# Fitting an antibody Fv to a four-helix bundle

A tyrosine on one helix, with hydrophobic neighbours on one side and lysines on the other, marks this site on a four-helix bundle protein from Saprospirales.

Target sequence: MHLGIMEIFDPEKPYDLDKRIRAFVLEIFEFVEGLPNNSAGRNVRNQLVRCASSVGSNYRAARRGRSNKEYIAKLGICEEEGDESCYWLELCIDAKWNVEKKAEPLLKEANEITAIIVYLIKKAKGRL

Starting Fv: VH: EVQLVESGGGLVQPGGSLRLSCAASGFSVYNSDIHWVRQAPGKGLEWVASILLIIGWSYYADSVKGRFTISADTSKNTAYLQMNSLRAEDTAVYYCARESVLDPDVDGLDYWGQGTLVTVSS VL: DIQMTQSPSSLSASVGDRVTITCRASQSVSNLLAWYQQKPGKAPKLLIYSVSNLQSGVPSRFSGSRSGTDFTLTISSLQPEDFATYYCQQDVIMTLTFGEGTKVEIK

All structures and outcomes here are inferred from computed models rather than measured. Numbering is sequential along each chain. Binder residues carry VH or VL, and residues without a chain label belong to the target.

Initially, VH Asp33 and VH Glu99 hydrogen-bond to that tyrosine, Tyr119, while VH Val101 and VH Leu102 cover Ile116. Acidic groups from both chains pair with Lys122 and Lys123.

## CDR-H2 and its surroundings

In round 1, VH p.Gly56Pro/VH p.Val101Thr/VL p.Ile93Met is predicted to make a poorer binder than the starting design. The pose shifts, with the CDR-H2 proline resting against Lys13 and the methionine preserving the contact with Arg127. In CDR-H3, threonine keeps Tyr119 but loses Ile116, perhaps because a hydroxyl suits that hydrocarbon surface less than valine's methyl does.

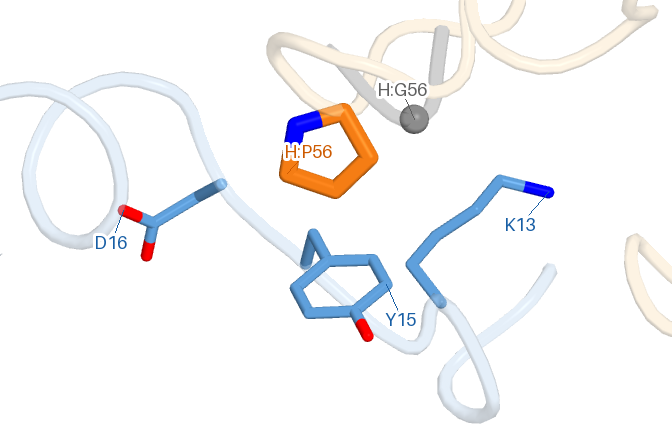
VH p.Gly56Pro near Lys13, Tyr15 and Asp16, with the old side chain gray, the new one orange and target residues blue. Each close-up shows one of several predicted models, with close polar atoms joined by dashes; the description keeps to bonds found in a majority of the models.

The round 2 variant, VH p.Leu52Pro/VH p.Tyr59Arg/VL p.Ile93Val, is modelled as a much worse binder than the running best. All three positions give up packing: VH 52 on Tyr119, VH 59 on Ile8 and VL 93 on Arg127. As the pose moves, VH Glu99 also lets go of Tyr119, so the damage probably spreads beyond the mutated sites.

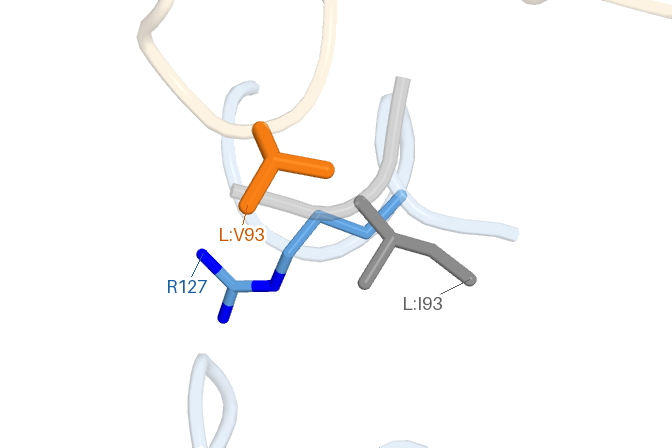
VL p.Ile93Val beside Arg127.

With VH p.Tyr30Ser/VH p.Tyr59Phe/VL p.Leu32Arg in round 3, predicted binding suffers badly. The original residues lie against Tyr15, Ile8 and Lys122, respectively. The variant cannot be placed reliably, so contacts offer no explanation, although an arginine beside Lys122 could be repelled.

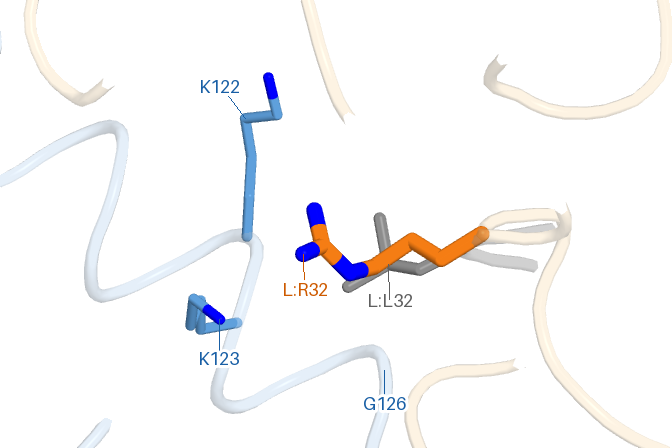
VL p.Leu32Arg with Lys122, Lys123 and Gly126.

Round 4 tests VH p.Leu53Pro/VH p.Ile55Leu/VH p.Trp57Glu, which ranks above the running best for predicted binding. Position 57 trades tryptophan's packing on Ile5 and Leu120 for a salt bridge to Arg127, and position 55 moves from Leu17 to Leu120 and Lys123. The proline only grazes Tyr15, as its predecessor did.

In the shifted pose, VH Tyr30 hydrogen-bonds to the backbone at Lys13 and Tyr15, and VH Asp33 pairs with Lys123, while VH Leu52 and VH Glu99 withdraw from Tyr119. A better match to the helix's positive charge may explain the gain, but no mutation is isolated. All three are carried forward.

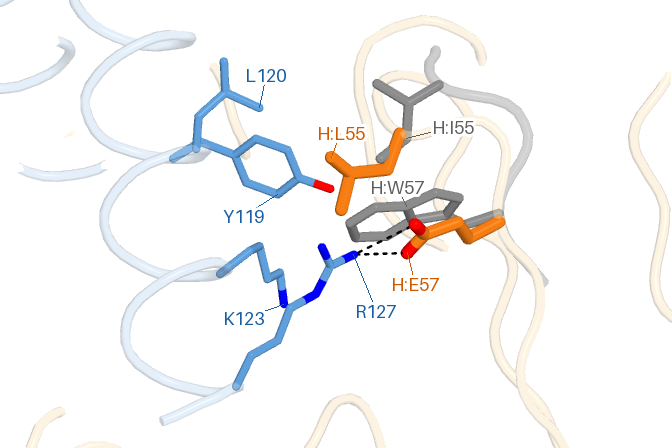
VH p.Ile55Leu/VH p.Trp57Glu with Tyr119, Leu120, Lys123 and Arg127, the old binder overlaid on the new pose.

## Around Ile116 and Tyr119

If the binder undergoes VH p.Leu102Phe/VH p.Pro104Ala/VH p.Asp107Asn, as in round 5, its complex is expected to form far less readily. In CDR-H3, phenylalanine adds Ala115 to leucine's contacts with Glu112 and Ile116, and alanine reaches Val118. Neutral asparagine, however, cannot keep aspartate's salt bridge to Lys122, and VL Leu32 also leaves that lysine. The added packing seems not to repay these losses.

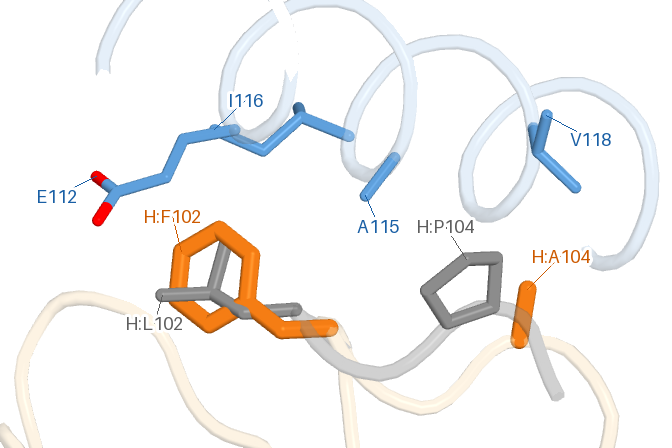
VH p.Leu102Phe/VH p.Pro104Ala with Glu112, Ala115, Ile116 and Val118.

In round 6, VH p.Asp33Tyr/VH p.Ser100Gly/VH p.Val101Leu is predicted to leave a far poorer binder. No dependable pose emerges. VH Ser100 has no lasting contact to lose, but the other mutations remove the carboxylate serving Tyr119 and Lys123 and enlarge the side chain over Ile116. Either could disturb the fit.

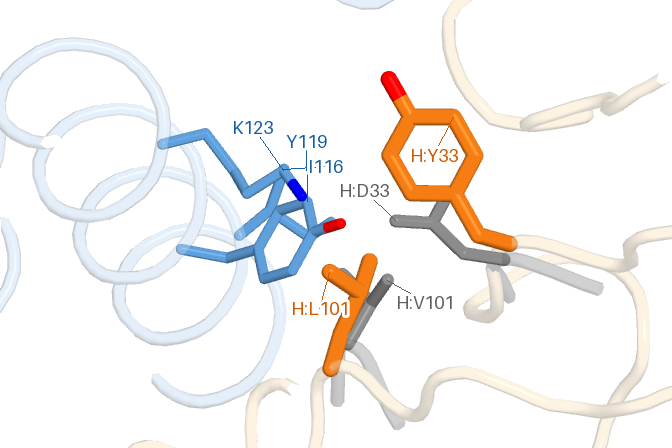
VH p.Val101Leu/VH p.Asp33Tyr with Ile116, Tyr119 and Lys123.

Round 7's VH p.Asp33Glu/VH p.Leu102Phe/VL p.Asp91Glu variant is a much worse binder in the prediction. VL Glu91 still pairs with Lys123, but VH Glu33 retains only the hydrogen bond to Tyr119, and phenylalanine leaves Glu112 and Ile116 for Ala115. Despite new contacts elsewhere, the shifted pose costs VH Tyr30 its backbone hydrogen bonds. Charge is conserved, which suggests that side-chain length and shape matter too.

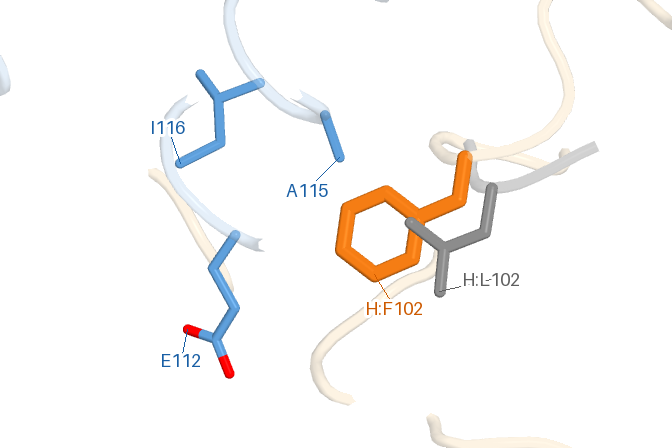
VH p.Leu102Phe with Glu112, Ala115 and Ile116, the old binder overlaid on the new pose.

On VH p.Leu52Ile/VH p.Pro53Tyr/VH p.Leu102Phe in round 8, computed binding falls sharply. The original residues at 52 and 53 only brush the target, whereas VH Leu102 sits on Glu112 and Ile116. With no trustworthy pose, the cause stays open. VH Phe102 recurs in large losses, though always alongside other mutations.

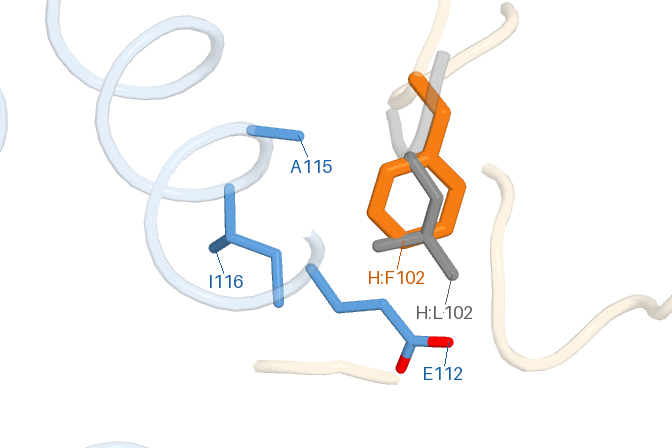
VH p.Leu102Phe beside Glu112, Ala115 and Ile116.

## The light chain and the end of the helix

Benchmarked against the running best, round 9's VH p.Val101Ile/VL p.Val92Leu/VL p.Met94Tyr ranks higher for predicted binding. In CDR-L3, tyrosine keeps methionine's packing on Lys123 and Arg127 and adds hydrogen bonds to Arg127 and the Lys123 backbone. An aromatic ring with a hydroxyl plausibly suits these long, polar-tipped neighbours. VH Ile101 covers Ile116 and Tyr119 as valine does, and VL 92 makes no persistent contact in either form.

Nearby, VL Ile93 gains packing on Lys122 and a backbone hydrogen bond to Lys123, and VL Asp91 switches from Lys123 to Lys122. VH Glu99 releases Lys123, and VL Leu32 releases Lys122. The credit cannot be divided, and all three mutations join the running best.

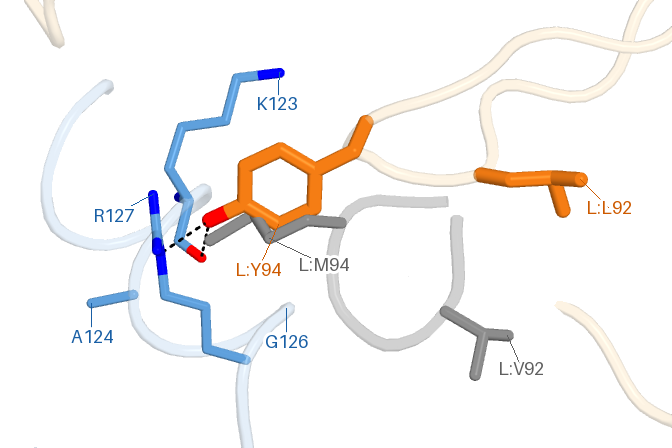
VL p.Met94Tyr/VL p.Val92Leu with Lys123, Ala124, Gly126 and Arg127.

## The Tyr15 loop and the neighbouring helix

Given VH p.Leu52Ile/VL p.Asn31Asp/VL p.Asn53Ser in round 10, the complex is expected to form less readily. Neither VL position holds the target before or after, and VH 52 stays marginal, so direct contacts explain little. The pose nevertheless shifts: CDR-H2 gains contacts with Leu17 and the Tyr15 backbone, but VH Asn31 loses its hydrogen bond to Tyr15, and VH Ile54 leaves Tyr15 and Tyr119.

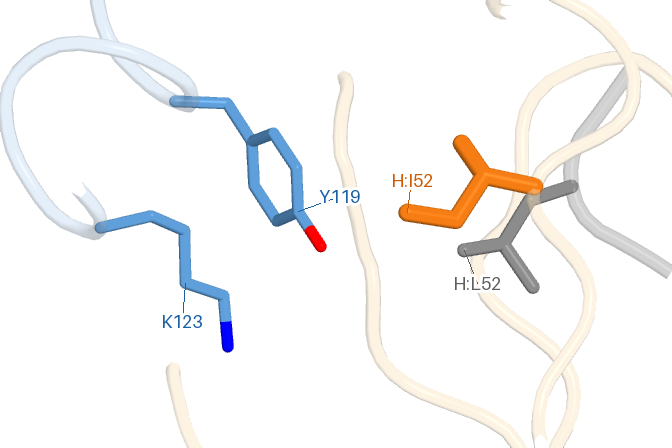
VH p.Leu52Ile near Tyr119 and Lys123.

In round 11, VH p.Tyr30Val/VH p.Ile101Val/VL p.Asp91Thr is predicted to give a poorer binder than the running best. In CDR-H1, valine still touches Tyr15 but lacks tyrosine's packing on Phe9 and its hydrogen bond to the loop backbone. Threonine forfeits the Lys122 salt bridge. Position 101 keeps its partners, so the other two mutations seem likelier causes.

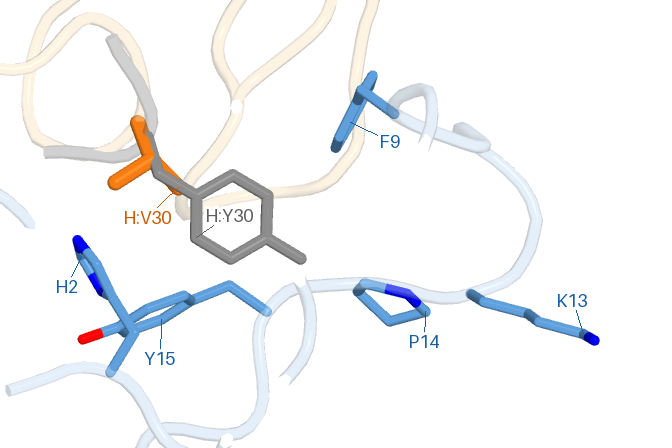
VH p.Tyr30Val with His2, Phe9, Lys13, Pro14 and Tyr15.

The round 12 variant, VH p.Tyr30Val/VH p.Asp33Trp/VH p.Glu57Trp, is modelled as a far worse binder. It adopts a different pose, with VH Val30 off the Tyr15 loop. VH Trp33 still hydrogen-bonds to Tyr119, but the salt bridges from position 33 to Lys123 and from 57 to Arg127 disappear, and VH Trp57 merely skims Leu120. Bulk appears a poor substitute for charge here.

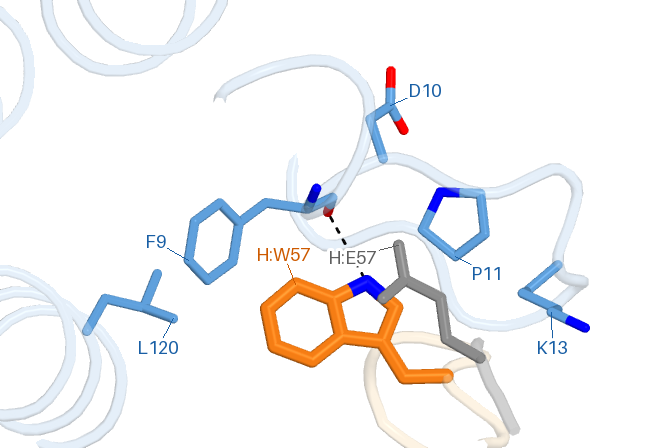
VH p.Glu57Trp with Phe9, Asp10, Pro11, Lys13 and Leu120, the old binder overlaid on the new pose.

With VH p.Pro53Ile/VH p.Gly56Arg/VL p.Ile93Val in round 13, predicted binding suffers greatly. Both CDR-H2 positions move from Phe9 to Tyr15, while VL 93 abandons Lys122, Lys123 and Gly126 for Arg127. VH Glu99 and VL Asp91 both lose Lys122. Replacing proline and glycine may reshape the loop enough to displace these distant pairs.

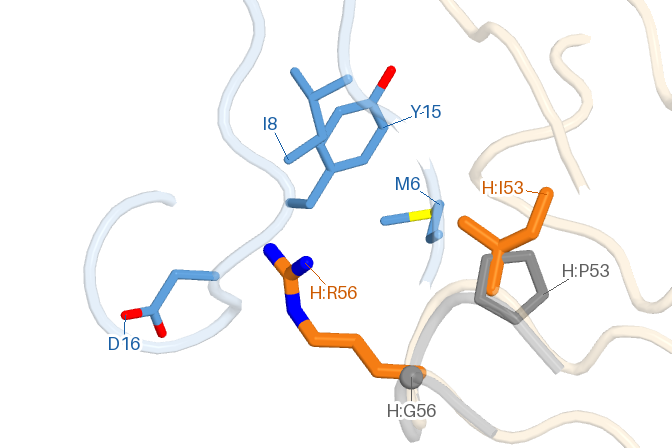
VH p.Gly56Arg/VH p.Pro53Ile with Met6, Ile8, Tyr15 and Asp16, the old binder overlaid on the new pose.

Round 14's VH p.Tyr30Phe/VH p.Ile54Val/VH p.Asp107Gln ranks far below the running best for predicted binding. Phenylalanine packs on Ile5 and Tyr15 but has no hydroxyl for the loop backbone. Valine keeps Ile116 and gains a backbone hydrogen bond to Leu17, yet loses Tyr15 and Tyr119. Glutamine drops the Lys122 salt bridge, as does VH Glu99. Even modest substitutions, combined, seem to loosen both loop and helix contacts.

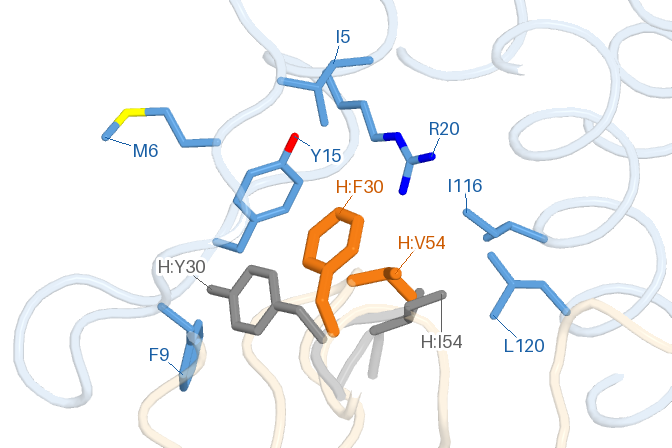
VH p.Ile54Val/VH p.Tyr30Phe with Ile5, Met6, Phe9, Tyr15, Arg20, Ile116 and Leu120.

## What the site asks of a binder

The best design overall combines the mutations of rounds 4 and 9. It is predicted to bind better than the starting Fv, through a confidently modelled interface.

Final Fv: VH: EVQLVESGGGLVQPGGSLRLSCAASGFSVYNSDIHWVRQAPGKGLEWVASILPILGESYYADSVKGRFTISADTSKNTAYLQMNSLRAEDTAVYYCARESILDPDVDGLDYWGQGTLVTVSS VL: DIQMTQSPSSLSASVGDRVTITCRASQSVSNLLAWYQQKPGKAPKLLIYSVSNLQSGVPSRFSGSRSGTDFTLTISSLQPEDFATYYCQQDLIYTLTFGEGTKVEIK

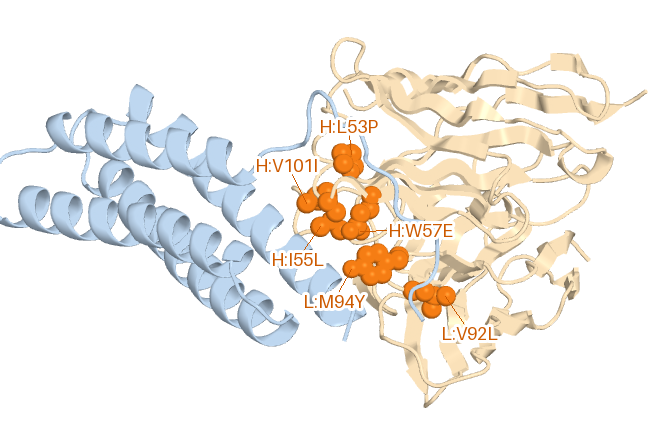
The whole final complex, with the target pale blue, the binder pale orange and side chains that differ from the start as orange spheres.

The predictions favor aliphatic side chains over the helix's hydrophobic patch: VH Ile54 and VH Ile101 on Ile116 and Tyr119, with VH Leu102 on Glu112 and Ile116. At the basic end they favor carboxylates, with VH Glu99, VH Asp107 and VL Asp91 at Lys122, VH Glu57 at Arg127, and the short VH Asp33 linking Tyr119 to Lys123. VH Leu55, VL Ile93 and VL Tyr94 pack along these basic side chains, the tyrosine adding hydrogen bonds. On the target's loop, the preferred partners are VH Tyr30 at Phe9 and Tyr15, VH Pro53 at Phe9, and VH Asn31 hydrogen-bonding to Tyr15 and nearby Arg20.

Because mutations come in groups, the cautions are inferences. The predictions argue against neutralizing those acids, enlarging VH Asp33 or VH Leu102, replacing VH Tyr30 or VH Gly56, and shortening VL Ile93.